# Substitutions in an antibody Fv against a clostridial Hpt domain

The target is a putative Hpt domain protein from Clostridia, or possibly one domain of it.

Target sequence: MELKTFYENLGADYNIVLRRLLRESLIYKYLNMLIKDPSFETLQNAVESEDFEEIFRAAHTIKGMALNLELPPLAAAASDLTEYLRYITSGEADISVVKEKYEKIRNEYETVLKLME

Starting Fv: VH: QVQLQQSGPRLVRPSQTLSLTCAISGDSISKSGVLLSWIRQSPSRGLEWLGRTSPRNSSKNDYAVSVKSRITVNPDTSRNQFTLQLNSVTPEDTALYYCARIYRERIFGTYIISEYWGQGTLVTVSS VL: QSALTQPASVSGSPGQSITISCTGTSSDIGGYSDVNWYQQHPDKAPKVLLYEDSKRASGVSSRFSGSKSGNTASLTISGLQAEDQADYHCSSESPFRPTVFGGGTKLTVL

A model of the two together, with the target as the first chain:
Amino acid sequence: MELKTFYENLGADYNIVLRRLLRESLIYKYLNMLIKDPSFETLQNAVESEDFEEIFRAAHTIKGMALNLELPPLAAAASDLTEYLRYITSGEADISVVKEKYEKIRNEYETVLKLME
Amino acid sequence: QVQLQQSGPRLVRPSQTLSLTCAISGDSISKSGVLLSWIRQSPSRGLEWLGRTSPRNSSKNDYAVSVKSRITVNPDTSRNQFTLQLNSVTPEDTALYYCARIYRERIFGTYIISEYWGQGTLVTVSS
Amino acid sequence: QSALTQPASVSGSPGQSITISCTGTSSDIGGYSDVNWYQQHPDKAPKVLLYEDSKRASGVSSRFSGSKSGNTASLTISGLQAEDQADYHCSSESPFRPTVFGGGTKLTVL
């Protein structure tokens, strides 16, 4: 799938990411790095172990990568989880809310994987 | 206008408990998105965060490692205030103590943060 | 747990731009912590200027800007004014971890 079509399928602006990264070869490189990045496995493991600090760190990394690559649905899902956790105490964090928000991140990540196939 | 007013003793003897109160006016502390913190400042250590509580769930507060065994922070929503208790004080606990309130409010699909500090209470720990 | 490193003092003339650095480790600033910046005038409580690395608090002039790269955060004050003379503190903020402050920087406006 061509990069322009890939971004159009996401409802994203291909020209923004091209200006940011300068050339298509770099866009492909960083999309492949996102697919291979350990943060998605780290996030899954942290959710299973209820390690809220690691959940925040992994989701924050995913948000940053998604924003840099102009992937709005993935960025929004990651942001939703990071904003839930940013200004609460350990006693306020609810694992069922976290799992619900995590599933949205996983679904958007899988959509990116399918589009890259 | 949100204001934080601190009260408590200015002199505490070694081995005793330091107790401070922070009363909030102009807004409720029981709202969702409120965090309440204690911070202290000394010439030798600068600013040092001590702990925070959420009035919505104070059963699991977050405390600094250096004071975790001696500190308790309690909200009192009925009086719209919160307290610091620091047990077994030593002269190294001499500092200017501040309370702070962070409120995160969702407006038009975005979050807006406000953060206000109390006036400070200088506490001396000495014989 | 580790203190963040700030220069002890910085000076500038009215109208200049100055930058105050805040350097930590990969476990605080270099990690996925948010950086806050505070201004403290003599005998006053600190007042938040920036939060989440670069977001200005309500009522804070656009002359104050923030950035973060690697293990270092920076506060930049453009168009320096006499009332900017104060102490400036950075903090590393992360959920479920202790907040860590820098040692503070005294800004003198000539």

The site comprises helical stretches at Phe52–Thr61 and Glu83–Arg86, followed by a loop from Tyr87 to Glu92. Antibody residues are marked VH or VL, unmarked residues are the target's, and numbering is sequential along each chain. All structures and binding effects here are a model's predictions, presumably reasonable but unmeasured. Each mutant is built on and compared with the parent, the best design so far.

1. VL p.Ser94Phe replaces a CDR-L3 serine that grazes Phe56. The predicted effect is strongly positive, and this mutant becomes the parent. The ring lies against Glu53, Phe56 and Arg57, probably covering surface that serine is too small to bury.

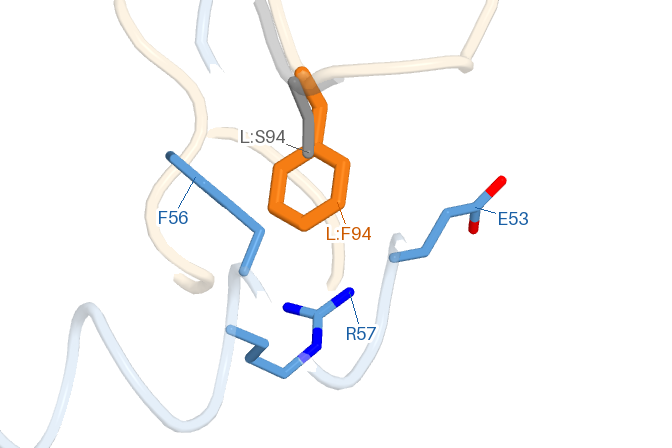
VL p.Ser94Phe beside Glu53, Phe56 and Arg57, with the old side chain gray, the new orange and target residues blue. The close-ups each come from a single predicted structure, whose polar contacts are dashed; the discussion ignores those that don't recur across predictions.

2. VH p.Ser54Tyr + VH p.Ile102Trp changes a serine that contacts Thr89 and hydrogen-bonds to Glu92, and an isoleucine that brushes Tyr87. Computed binding goes down sharply. No reliable complex emerges; crowding is plausible, but neither substitution can be singled out.

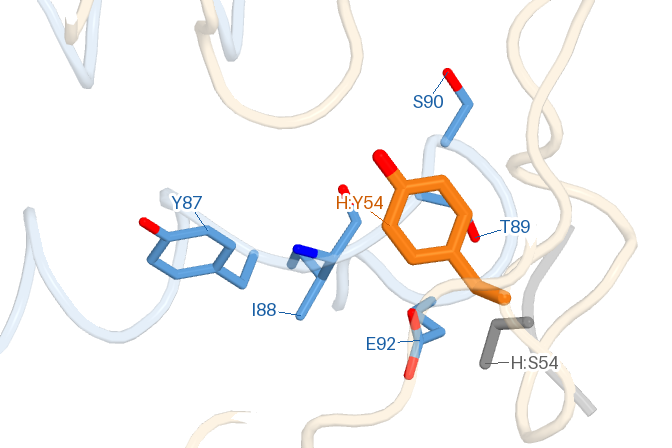
VH p.Ser54Tyr overlaid on the parent's pose, near Thr89 and Glu92.

3. In VH p.Arg104Tyr + VL p.Phe94Leu, the outgoing arginine contacts Tyr87 and holds Glu83 by a salt bridge and a backbone hydrogen bond; the phenylalanine covers Glu53, Phe56 and Arg57. The mutant greatly underperforms in silico. Its placement is uncertain, perhaps because two separate anchors change at once.

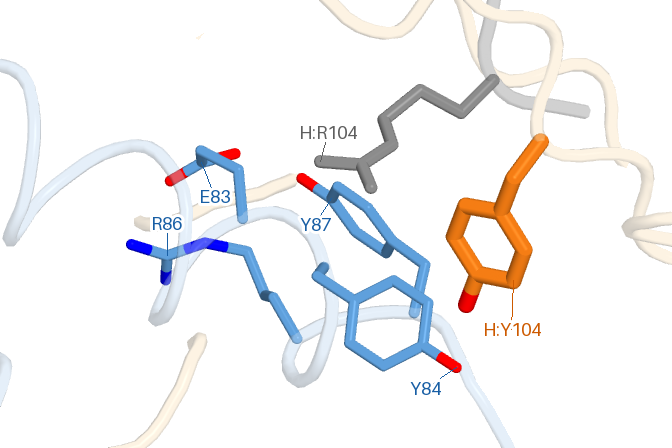
VH p.Arg104Tyr with Glu83, Arg86 and Tyr87.

4. VH p.Asn57Asp alters a CDR-H2 asparagine that rests on Gly91 and Glu92 and hydrogen-bonds to the Gly91 backbone. The predicted effect is strongly negative. The model settles on no clear arrangement, possibly because aspartate lacks the amide donor and brings negative charge beside Glu92.

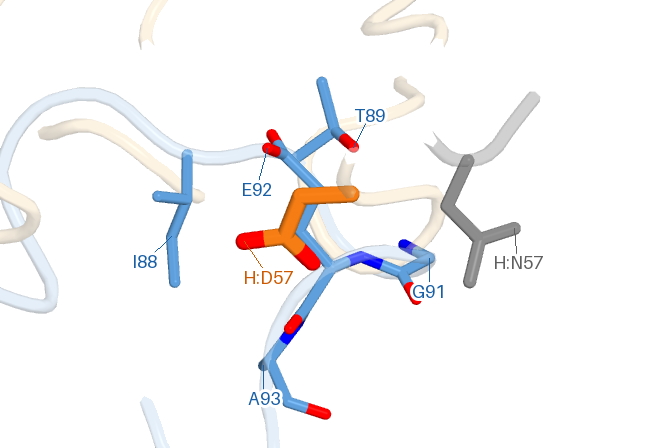
VH p.Asn57Asp overlaid on the parent's pose, near Gly91 and Glu92.

5. VL p.Tyr51His changes a framework tyrosine that just reaches Tyr87. Computed binding goes down. Histidine makes no lasting target contact, though so marginal a loss hardly explains the result.

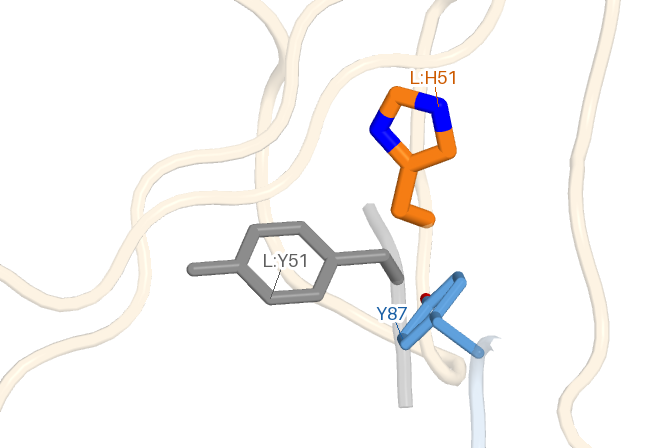
VL p.Tyr51His beside Tyr87.

6. VH p.Arg104Lys + VL p.Ser27Ala exchanges the arginine paired with Glu83 and a serine that skims Arg57. This mutant underperforms in silico. Lysine contacts Tyr87 and hydrogen-bonds to the Glu83 and Arg86 backbones, but forms no salt bridge. Alanine has no steady contact, and VL Pro95 leaves Arg86. The missing salt bridge is a likely cause, although the substitutions are not separated.

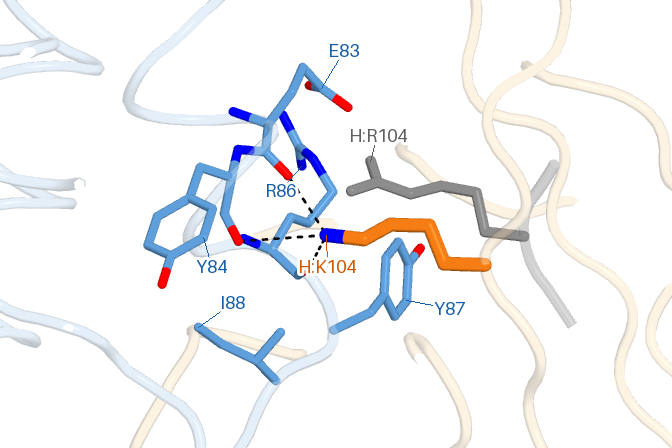
VH p.Arg104Lys with Glu83, Arg86 and Tyr87.

7. VL p.Tyr32Gln + VL p.Asp34Leu alters CDR-L1, where tyrosine lies across Arg57, His60 and Thr61, hydrogen-bonding to the last, and aspartate forms a salt bridge with Arg86. Computed binding goes up, and both substitutions are carried forward. Glutamine still engages all three residues and adds a hydrogen bond to the Arg57 backbone, while leucine leans on Arg86. VL Glu52 loses its Arg86 contact but also its proximity to the like-charged Glu83. The added bond and reduced repulsion may outweigh the lost salt bridge.

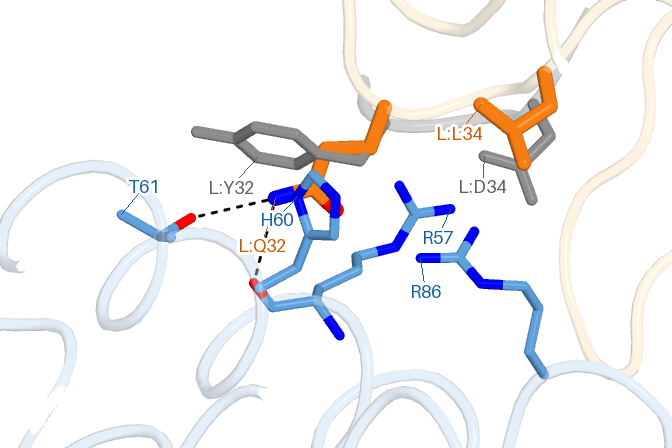
VL p.Tyr32Gln + VL p.Asp34Leu with Arg57, His60, Thr61 and Arg86.

8. VH p.Lys60Arg + VL p.Pro95Leu replaces a lysine that touches Ser90 and shares a main-chain hydrogen bond with Gly91, and a proline against Phe56 and Arg86. The predicted effect is strongly negative. The geometry is unresolved; losing proline might loosen CDR-L3, but arginine could equally be responsible.

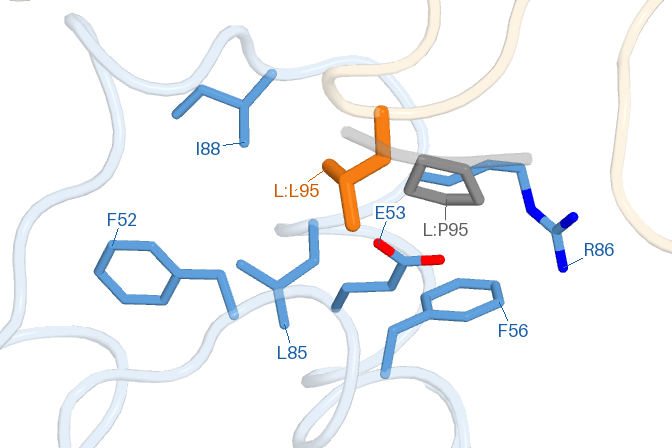
VL p.Pro95Leu with Phe56, Leu85 and Arg86.

9. VH p.Tyr111His changes a CDR-H3 ring that rests on Glu83. Computed binding goes down steeply. There is no dependable structure to inspect, but the smaller ring may shelter the Glu83 salt bridge less well.

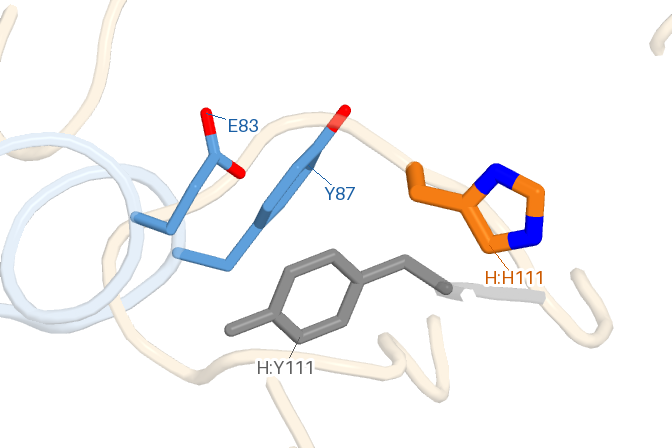
VH p.Tyr111His overlaid on the parent's pose, near Glu83 and Tyr87.

10. VL p.Phe94Asn + VL p.Arg97Tyr replaces the ring over Glu53, Phe56 and Arg57, along with an arginine salt-bridged to Glu53. In silico, the pair underperforms by a wide margin. The Fv cannot be placed reliably, plausibly because both packing and charge pairing suffer around Glu53.

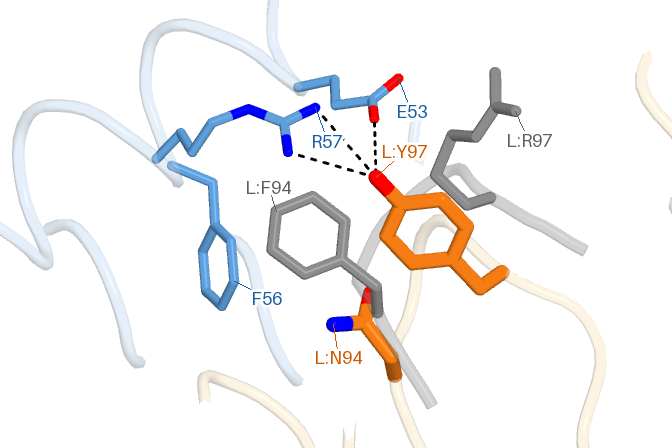
VL p.Phe94Asn + VL p.Arg97Tyr with Glu53, Phe56 and Arg57.

11. VH p.Ile102Leu swaps the isoleucine at the edge of Tyr87 for its isomer. The predicted effect is about neutral, and the parent stays. Leucine settles against Tyr87 while VH Asn57 loses touch with Glu92, changes that may cancel.

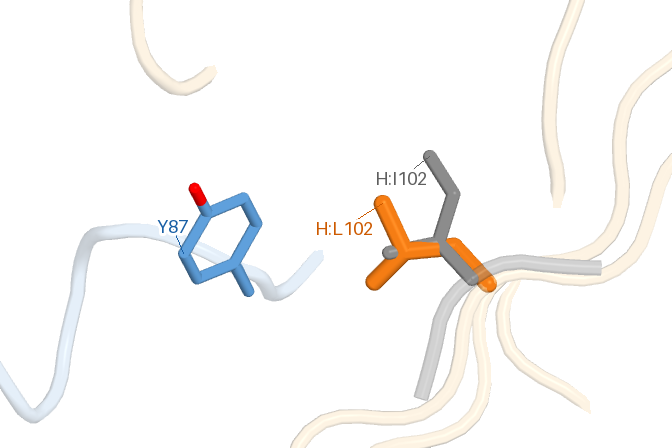
VH p.Ile102Leu beside Tyr87.

12. VH p.Lys60Gln changes the lysine alongside Ser90 and Gly91. Computed binding goes far down, and no trustworthy pose results. Glutamine could make the same main-chain bond, so lysine's side chain presumably matters, perhaps through its charge near an acidic loop.

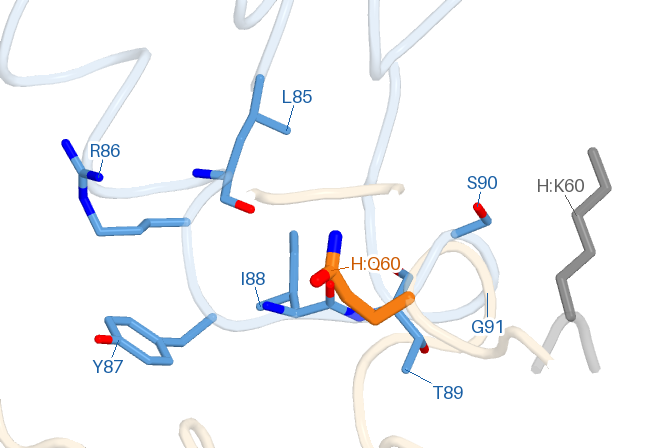
VH p.Lys60Gln overlaid on the parent's pose, near Ser90 and Gly91.

13. VH p.Arg52Asn shortens a CDR-H2 residue lying against Thr89. The predicted effect is negative. Asparagine finds no steady partner and the Fv shifts: VH Ser32 and VH Gly33 gain hydrogen bonds to the target loop, but VH Leu35 leaves Tyr87 and Ile88, and VH Ser54 leaves Thr89. The new bonds apparently do not repay the lost packing.

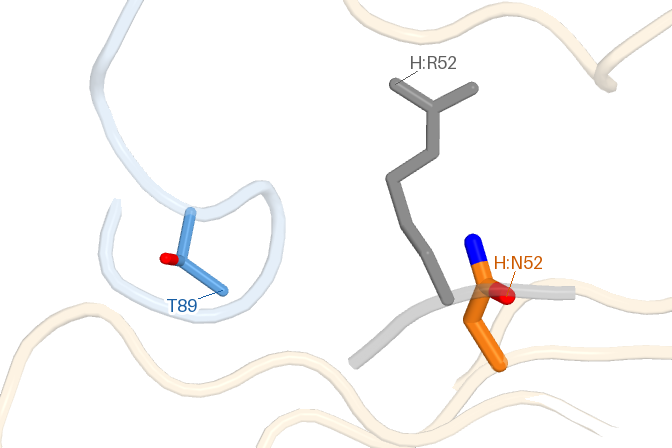
VH p.Arg52Asn beside Thr89.

14. VL p.Gln32Tyr puts tyrosine back in place of the glutamine that engages Arg57, His60 and Thr61. The mutant heavily underperforms in silico. Tyrosine contacts Phe56, Arg57 and His60, with a backbone hydrogen bond to Arg86, but the bonds to Arg57 and Thr61 disappear, as do VH contacts with Ile88, Thr89 and Glu92. Alongside VL Leu34, at least, glutamine seems to seat the whole Fv better.

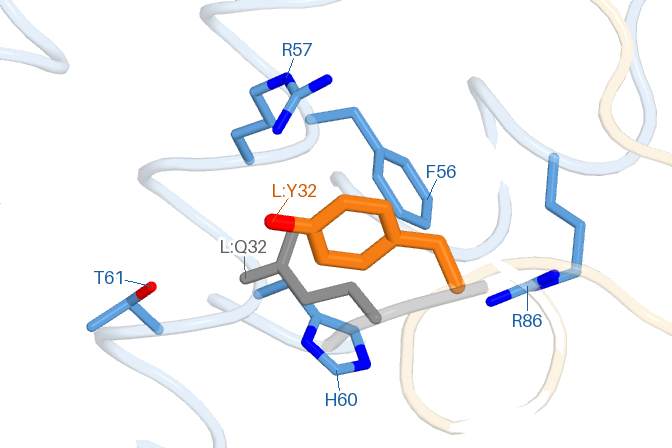
VL p.Gln32Tyr with Phe56, Arg57, His60, Thr61 and Arg86.

15. VH p.Asn57Lys + VL p.Phe94Glu replaces the asparagine bonded to Gly91 and the ring covering Glu53, Phe56 and Arg57. The predicted effect is large and negative. Lysine stays against Gly91 and Glu92 without the hydrogen bond, and glutamate trades the ring's packing for a salt bridge to Arg57. Complementary charge appears insufficient here, though either substitution could dominate.

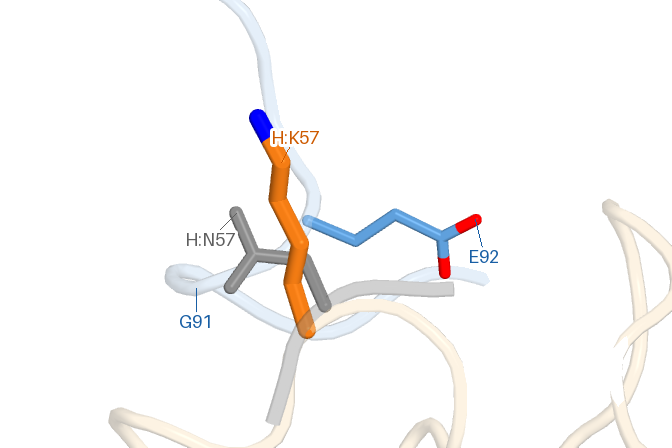
VH p.Asn57Lys with Gly91 and Glu92.

16. VL p.Glu93Tyr changes a CDR-L3 glutamate with no consistent target contact. The mutant outperforms the parent in silico and replaces it. Tyrosine meets Tyr87 and hydrogen-bonds to the Arg86 backbone, probably helping because its ring and hydroxyl each find a partner.

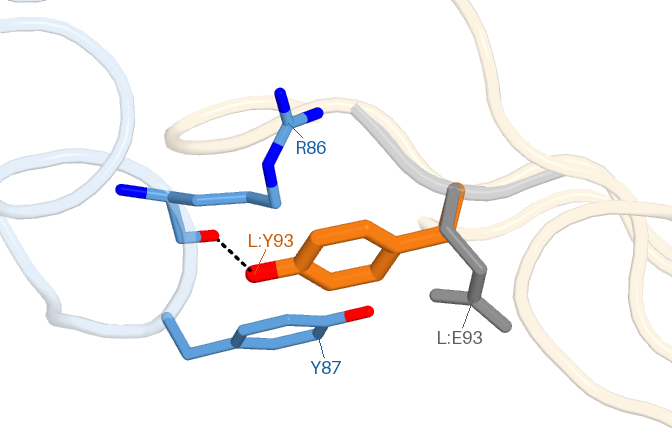
VL p.Glu93Tyr with Arg86 and Tyr87.

The best design overall is mutant 16, carrying VL p.Tyr32Gln + VL p.Asp34Leu + VL p.Glu93Tyr + VL p.Ser94Phe. It far outperforms the start in silico, with a confidently modelled interface.

Final Fv: VH: QVQLQQSGPRLVRPSQTLSLTCAISGDSISKSGVLLSWIRQSPSRGLEWLGRTSPRNSSKNDYAVSVKSRITVNPDTSRNQFTLQLNSVTPEDTALYYCARIYRERIFGTYIISEYWGQGTLVTVSS VL: QSALTQPASVSGSPGQSITISCTGTSSDIGGQSLVNWYQQHPDKAPKVLLYEDSKRASGVSSRFSGSKSGNTASLTISGLQAEDQADYHCSSYFPFRPTVFGGGTKLTVL

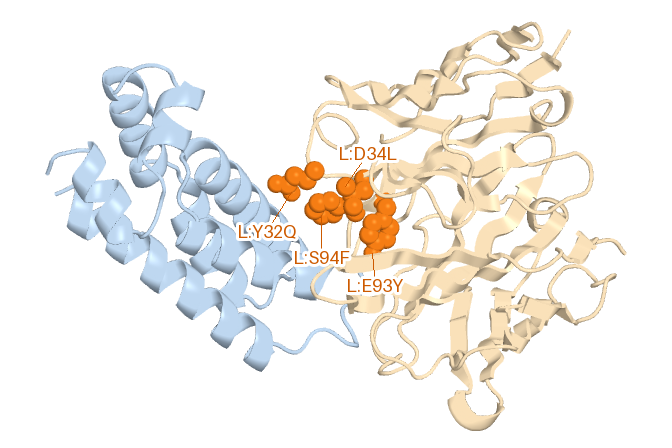
The final complex, with the target pale blue, the Fv pale orange and side chains that differ from the start as orange spheres.

Against the Phe52–Thr61 helix, the predictions favor an aromatic ring at VL 94 and a hydrogen-bonding glutamine at VL 32, accompanied by VL Leu34 on Arg86. VL Pro95, VL Phe96 and VL Arg97 add packing and a salt bridge to Glu53, though none is tested alone. Around Glu83–Tyr87, they favor tyrosines at VL 93 and VH 111, and probably a salt-bridging arginine at VH 104; VH 102 accepts isoleucine or leucine. Along Thr89–Glu92, they favor keeping VH Arg52, VH Lys60, the amide of VH Asn57 and perhaps a small polar residue at VH 54. They argue against an acid at VH 57, histidine at VH 111 or VL 51, and combinations that add bulk at VH 54 and VH 102 or give up the ring at VL 94.